Interviewer: We start with a nanobody and its target, a DUF2004 domain-containing protein from Clostridium.

The target sequence is: MNKSGIIKFLNENELSDIQEIEYKEGLVLRFFYDFDDVELDGAKAYSNEESDYEEESAEWYSEFFLPYLNDTAIDNVTDIVDELNEEFGVETQFISYDIDSSNYSYNEFVAVFFEGDKKIDIDDVMDELGL

The starting nanobody is: DVQLVESGGGLVNPGGSLRLSCAASGRTLSDYVVGWFRQAPGKEREFVVAIENRIILIDAVSLEGRFTISRDNAKNTVYLQINSLRPEDTAVYYCASGPSQPFGRNTDEESFDYWGQGTLVTVSS

Structure prediction before any mutation:
Amino acid sequence: MNKSGIIKFLNENELSDIQEIEYKEGLVLRFFYDFDDVELDGAKAYSNEESDYEEESAEWYSEFFLPYLNDTAIDNVTDIVDELNEEFGVETQFISYDIDSSNYSYNEFVAVFFEGDKKIDIDDVMDELGL
Amino acid sequence: DVQLVESGGGLVNPGGSLRLSCAASGRTLSDYVVGWFRQAPGKEREFVVAIENRIILIDAVSLEGRFTISRDNAKNTVYLQINSLRPEDTAVYYCASGPSQPFGRNTDEESFDYWGQGTLVTVSS
Repeated sequence: MNKSGIIKFLNENELSDIQEIEYKEGLVLRFFYDFDDVELDGAKAYSNEESDYEEESAEWYSEFFLPYLNDTAIDNVTDIVDELNEEFGVETQFISYDIDSSNYSYNEFVAVFFEGDKKIDIDDVMDELGL
Repeated sequence: DVQLVESGGGLVNPGGSLRLSCAASGRTLSDYVVGWFRQAPGKEREFVVAIENRIILIDAVSLEGRFTISRDNAKNTVYLQINSLRPEDTAVYYCASGPSQPFGRNTDEESFDYWGQGTLVTVSS
């Protein structure tokens, strides 16, 4: 498995602050998706259009704004990972963390990369690492 | 008192390899953040790589995979393996240690409270 190539690919696709987490098998990486102003403005516009709540109320954040951003990040990371898997001949599973309403400029991810006969489950990885 | 002592620096040809060592006394490095920094002539000191527990923090310098951090807990020693050396890697390399705390997204020099004296790596041109 080409670890340095995978890490470089993620960084070239604007995933940031990449960290390796030591694990017994596969490659486990923690990384961040940073939202740009267009994405943040889009989430705000969506939330104001679809919500009856007041802008920036607790319900506006928790039911519309933050889920929209989380979905945006997941969609983009999925596309990046699909391309990575094809280029490097690996499989990937990942999770995203809930976005913090006090700091919503990014979304945090943990992913495991492995070669196809290993059958590594990200939930097992997270449980064994205590994450 | 905590002491960090780097060793393994020297003169090396381009494309060569070196392993730097950081031996510690007064602190069990496996319980702390340990990082490598470097300072080239006329430049600001820059982060290379760090380790805390099982987490390895990577940045622009270490992104290409030429720099590998490892540890030998029995010897209370952390290593920096530098491969495919280039003239641009010429610098004084410093080992540093800081309190164990969750890594944020970045590792700042202010997070490290003990520093070694540095070891000079010179890559001939």

How does it sit?

Designer: The structures and every effect on binding here are computed, not measured. Numbering runs sequentially along each chain, with no antibody scheme.

The nanobody's CDR2 lies along a target strand, with R54 and I56 hydrogen-bonding backbone to backbone with target E22 and E20. R54 also rests against target I21 and L129, while I55 and L57 flank target Q19. In CDR3, the backbone of G104 bonds to that same glutamine. R105 forms salt bridges with target D17 and D34, hydrogen-bonds to target S16 and lies against target F32 and Y106. Framework L63 meets target N11 on a helix.

This design is our first baseline, and each trial builds on the best design so far.

Interviewer: What happens to binding if we go with N53->G, F103->W and R105->K?

Designer: It is predicted to weaken, so the baseline stays. The variant has no reliable placement on the target. Nanobody N53 and F103 only graze target E22 and R30 in the baseline, whereas R105 is heavily engaged. Lysine keeps the charge but lacks arginine's flat guanidinium group, which can bond in several directions. That makes it a plausible cause, though the three changes can't be separated.

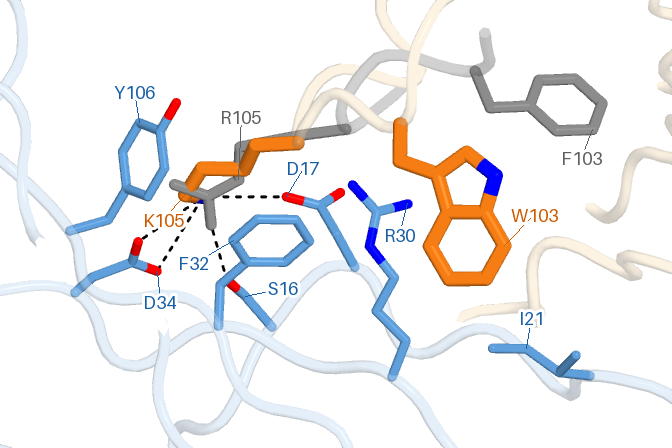
R105->K and F103->W near target D17, R30, F32 and D34, with old side chains in gray, new ones in orange and target residues in blue. The close-ups each come from a single predicted structure, whose polar contacts are dashed; only those that persist from model to model count as bonds in the text.

Interviewer: Is the variant with I55->M and R105->L worth synthesizing for tighter binding?

Designer: No, it is predicted to bind far worse, and we keep the baseline. Again the docking is too uncertain to read new contacts. Leucine at 105 cannot pair with target D17 and D34, which probably matters more than swapping one hydrophobic side chain for another beside target Q19.

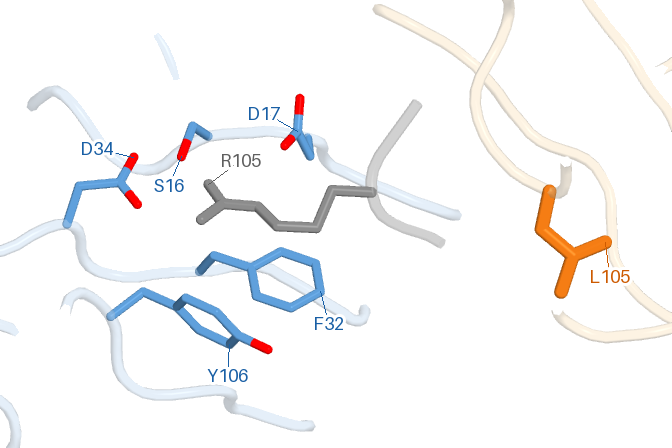
R105->L, laid onto the earlier design's pose, with target S16, D17, F32, D34 and Y106.

Interviewer: Is R54->I with N106->S better, worse or the same?

Designer: Better, by prediction, and both changes enter the baseline. I54 keeps the backbone bond to target E22 and still sits against target I21, though the contact with L129 drops out in this model. A compact hydrocarbon may suit that spot better than a long, charged chain. Nanobody S106 skims target D17 just as the asparagine does, so the contacts can't apportion the gain.

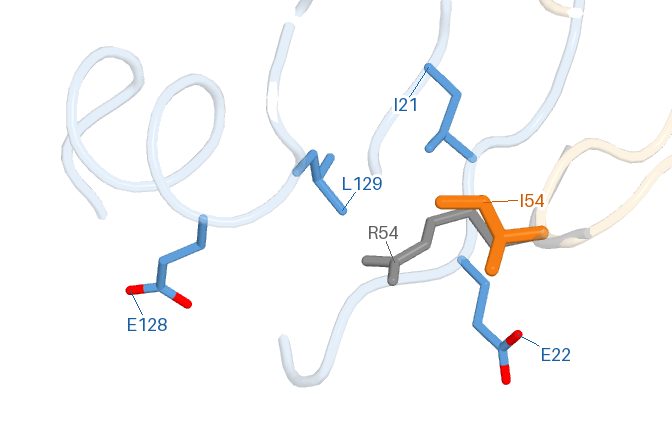
R54->I beside target I21, E22, E128 and L129.

Interviewer: Are I58->L and G104->A an upgrade or a downgrade?

Designer: A large predicted upgrade, and both are carried forward. Position 58 trades a backbone bond with target I18 for side-chain contact with target I7, a good hydrophobic match on a helix. A104 keeps the backbone bonds that the glycine by now makes to target Q19 and R30. Alanine is less flexible and might steady CDR3, but neither change appears alone.

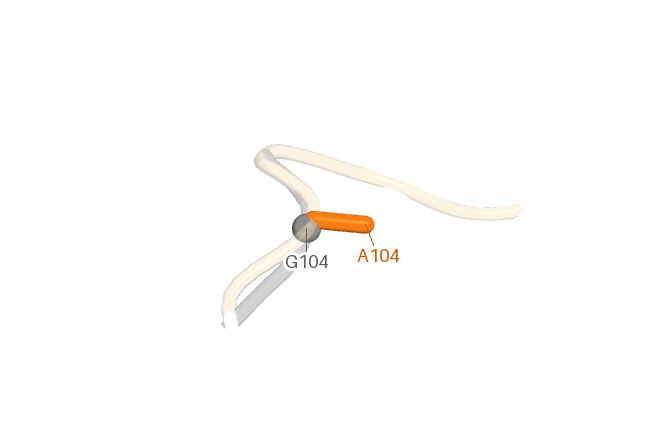
G104->A, with no target residue near enough to be drawn.

Interviewer: Would L57->I, F103->E and A104->G improve on that?

Designer: No, they are predicted to be a big step backward, and none is kept. I57 still meets target Q19, but CDR3 loosens. Nanobody positions 103 and 104 both lose their backbone bonds to target R30, and R105 loses one to target Q19. You might expect a glutamate to pair with that target arginine, yet E103 hardly reaches it. The pattern suggests that the loop's shape matters here.

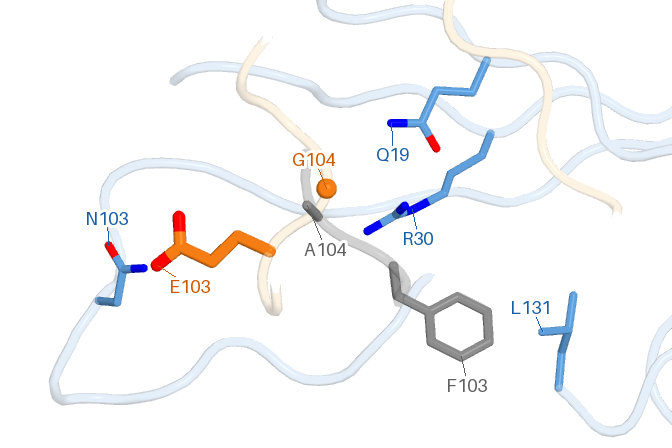
A104->G and F103->E near target Q19, R30 and L131.

Interviewer: What happens with I54->D and L57->F?

Designer: Predicted binding gets much weaker, so the baseline holds. In the baseline, I54 touches both target I21 and L129. Aspartate keeps the backbone bond but gives up those contacts and puts a negative charge close to target E22. F57 meets target Q19 as the leucine does, so repulsion and lost packing at 54 look the likelier explanation.

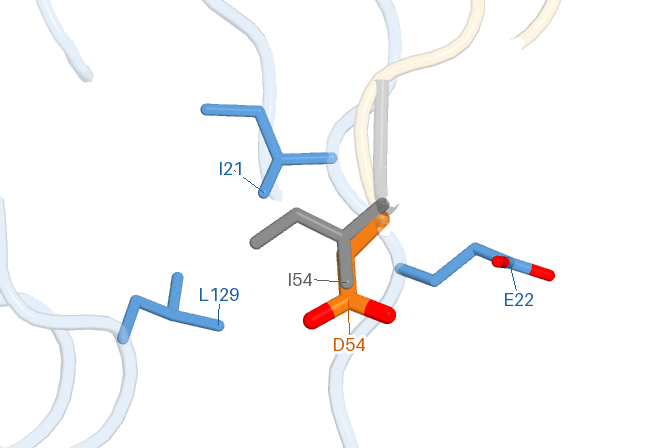
I54->D with target I21, E22 and L129.

Interviewer: Is a variant with I54->Y, I56->R and R105->K worth making?

Designer: No, it is expected to bind far worse and is set aside. No dependable bound arrangement emerges. The changes disturb I54 against target I21 and L129, I56 against target E20, and R105 at the target's aspartates. Lysine at 105 has now twice accompanied an uncertain placement, but the CDR2 changes could contribute too.

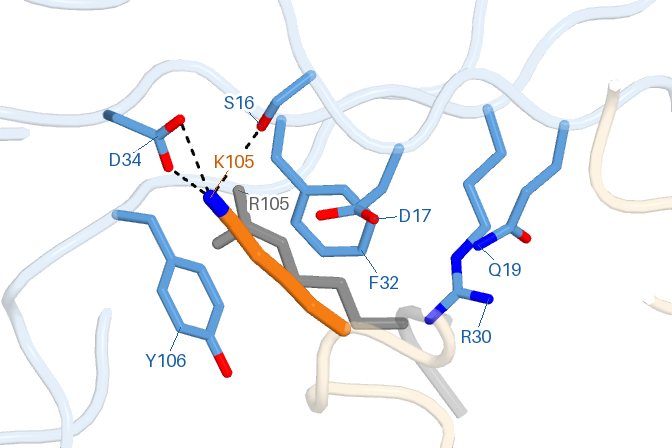
R105->K among target S16, D17, Q19, R30, F32, D34 and Y106.

Interviewer: Do V33->L, L57->Y and T107->V leave us better off, worse off or the same?

Designer: Better off in the prediction, and all three join the baseline. Nanobody positions 33, in CDR1, and 107, in CDR3, have no lasting contact with the target before or after. Y57 takes over the leucine's place against target Q19. Its ring could offer the glutamine a broader surface, but the contacts don't reveal where the gain comes from.

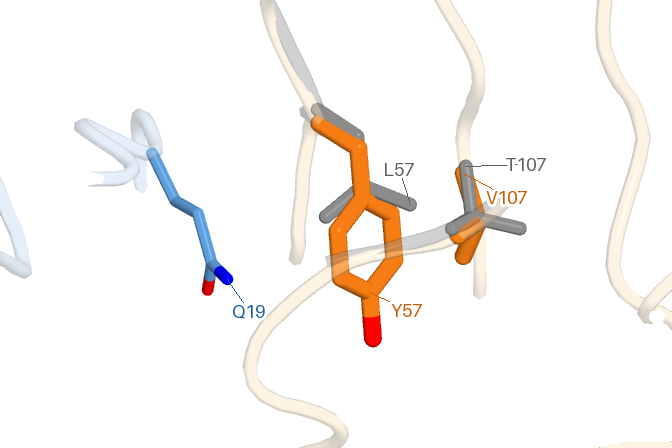
L57->Y and T107->V, with target Q19.

Interviewer: Upgrade or downgrade for N53->G with Y57->I?

Designer: A predicted downgrade, so neither stays. Nanobody position 53 remains at the fringe of target E22, while I57 only brushes target Q19, where the tyrosine sits snugly. Framework L63 picks up target I7, but framework R71 loses a salt bridge that the baseline has with target E22. The shorter, branched side chain may cover the glutamine less well, though the glycine could also loosen CDR2.

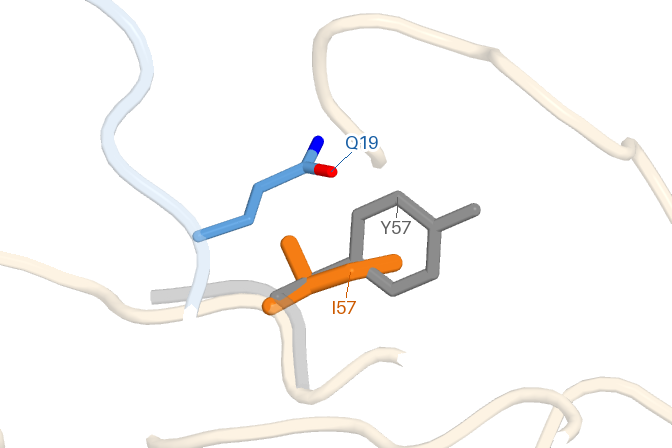
Y57->I next to target Q19.

Interviewer: Is I54->D with Y57->F an improvement?

Designer: No, the prediction is far worse, and the baseline is unchanged. D54 again leaves target I21 and L129 and brings like charge near target E22, which also loses its bridge to nanobody R71. F57 stays against target Q19. That repetition points toward the aspartate, but phenylalanine accompanies it both times, so we can't judge F57 separately.

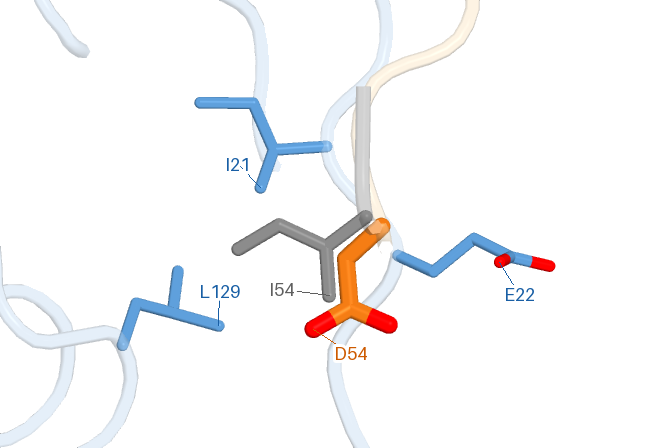
I54->D alongside target I21, E22 and L129.

Interviewer: What does binding do with Y57->R and R105->N?

Designer: It is predicted to fall sharply, and both changes are dropped. The model can't settle on where this variant sits. Arginine at 57 removes the ring next to target Q19, and asparagine at 105 is too short and uncharged to replace the bridges to target D17 and D34. Every replacement of R105 so far comes with this uncertainty, though always alongside other changes.

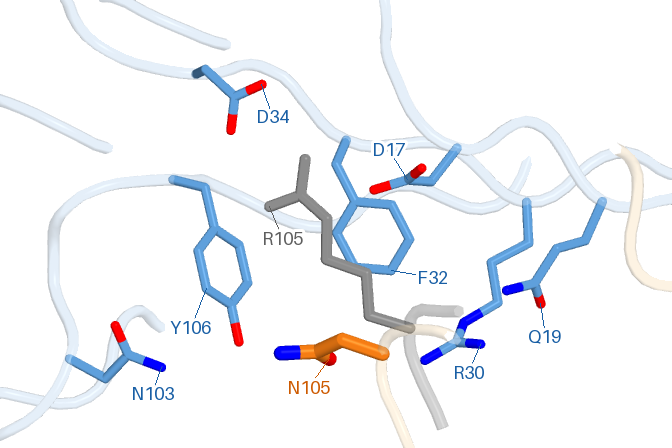
R105->N, laid onto the earlier design's pose, with target D17, Q19, R30, F32 and D34.

Interviewer: Would I54->N with I56->H be worth synthesizing?

Designer: Probably not; predicted binding is about unchanged, so we stay with the baseline. N54 loses target I21 and L129 and leans on target E22 instead. H56 shifts its side-chain contact from target E20 to E22 and hydrogen-bonds to it. Both keep their backbone bonds, while nanobody R71 loses its salt bridge. The new polar contact may offset the losses. Since asparagine is close to aspartate in shape, this also suggests that charge is much of the trouble with D54.

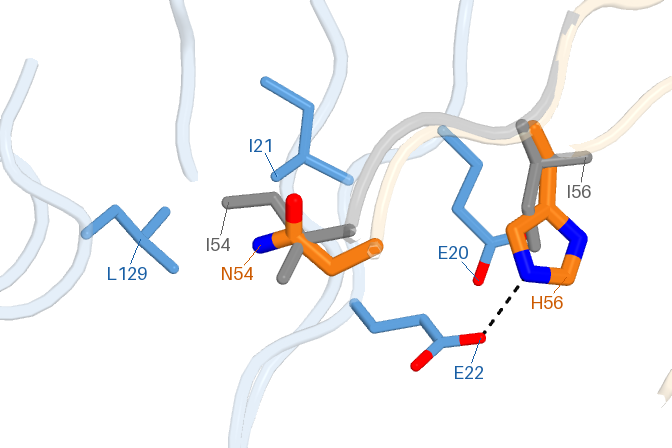
I54->N and I56->H with target E20, I21, E22 and L129.

Interviewer: Better, worse or the same for I55->T, I56->D and S106->L?

Designer: Far worse, as modelled, and nothing carries forward. T55 keeps target Q19 but loses the isoleucine's contact with target I21. D56 holds its backbone bond while placing a negative charge next to target E20. Nanobody L58 also comes away from target I7, and the R71 bridge goes. New contacts from nanobody L106 to target D17 and V61 to target N11 don't compensate. An acid facing this acidic strand is again a likely contributor.

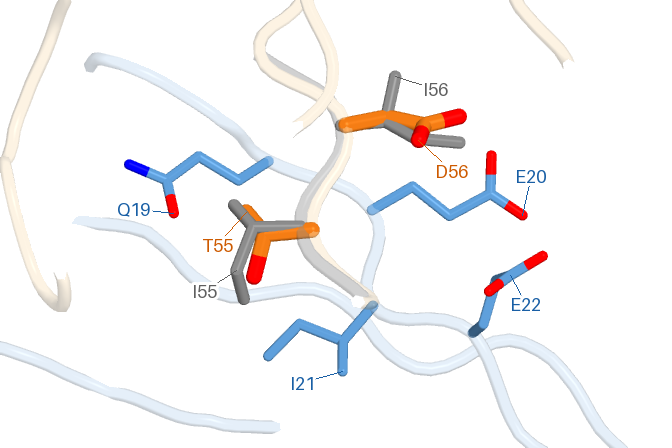
I56->D and I55->T along target Q19, E20, I21 and E22.

Interviewer: Are I54->S and S106->G an upgrade or a downgrade?

Designer: A downgrade in predicted binding, so the baseline stands. S54 keeps the backbone bond and touches target E22, but loses target I21 and L129, and the nanobody's R71 bridge is absent. G106 gives up a faint contact with target D17. The losses resemble those with N54, perhaps now without a histidine at 56 to offset them, although the glycine may also make CDR3 floppier.

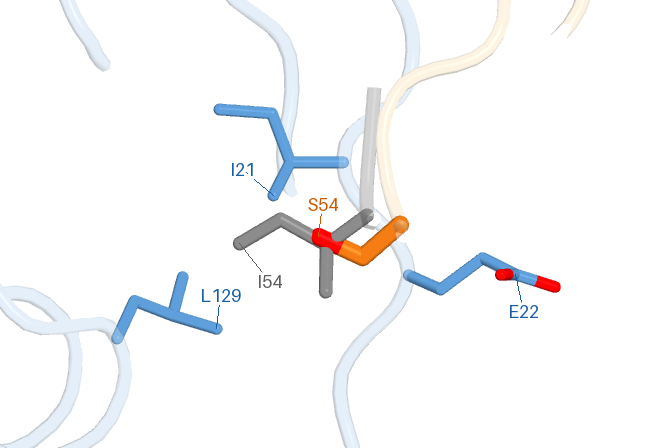
I54->S near target I21, E22 and L129.

Interviewer: Do I54->F and S106->N improve on the baseline?

Designer: No, they are predicted to be roughly equal, and we don't adopt them. F54 preserves the backbone bond and the contacts with target I21 and L129, and extends to target L131. Nanobody I56 gains contact with target E22, while N106 stays as peripheral as the serine. The hydrophobic patch seems to accept a larger side chain without clearly rewarding it.

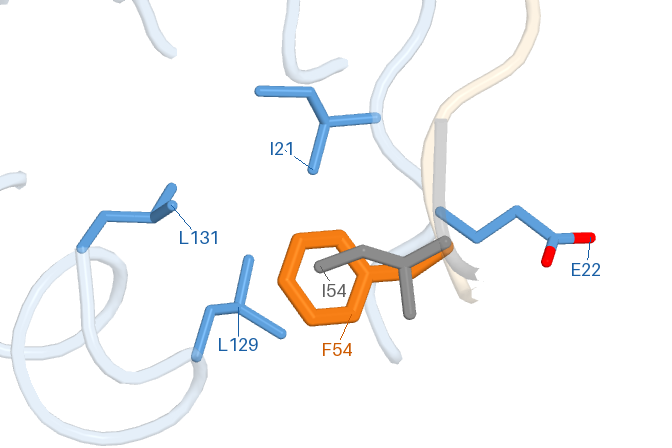
I54->F with target I21, E22, L129 and L131.

Interviewer: Which design comes out best overall?

Designer: The one carrying V33->L, R54->I, L57->Y, I58->L, G104->A, N106->S and T107->V. It is predicted to bind far better than the start, with a confidently modelled interface.

Its sequence is: DVQLVESGGGLVNPGGSLRLSCAASGRTLSDYLVGWFRQAPGKEREFVVAIENIIIYLDAVSLEGRFTISRDNAKNTVYLQINSLRPEDTAVYYCASGPSQPFARSVDEESFDYWGQGTLVTVSS

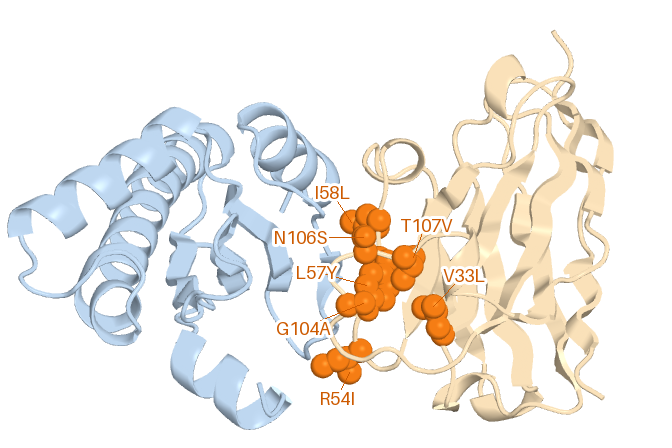
The whole final complex, with the target in pale blue, the nanobody in pale orange and side chains that differ from the start as orange spheres.

Interviewer: So what does this target want from a binder?

Designer: The predictions favor a CDR2 that pairs its backbone with target E20 and E22 through positions 56 and 54. Its side chains are best kept largely hydrophobic: isoleucine or phenylalanine at 54 for target I21 and L129, isoleucine at 55 for target Q19 and I21, tyrosine at 57 for target Q19, and leucine at 58 for target I7. Isoleucine serves at 56, and histidine there paired with asparagine at 54 is a comparable polar alternative. Framework L63 and R71 add contacts with target N11 and E22, though that salt bridge appears dispensable.

In CDR3, they favor F103 and A104, whose backbones bond to target R30, and above all arginine at 105, bridging target D17 and D34 beside F32. Because the changes come in groups, these preferences are inferences. The clearest things to avoid are replacing nanobody R105, even with lysine, and putting an acid at 54 or 56 against the target's glutamates.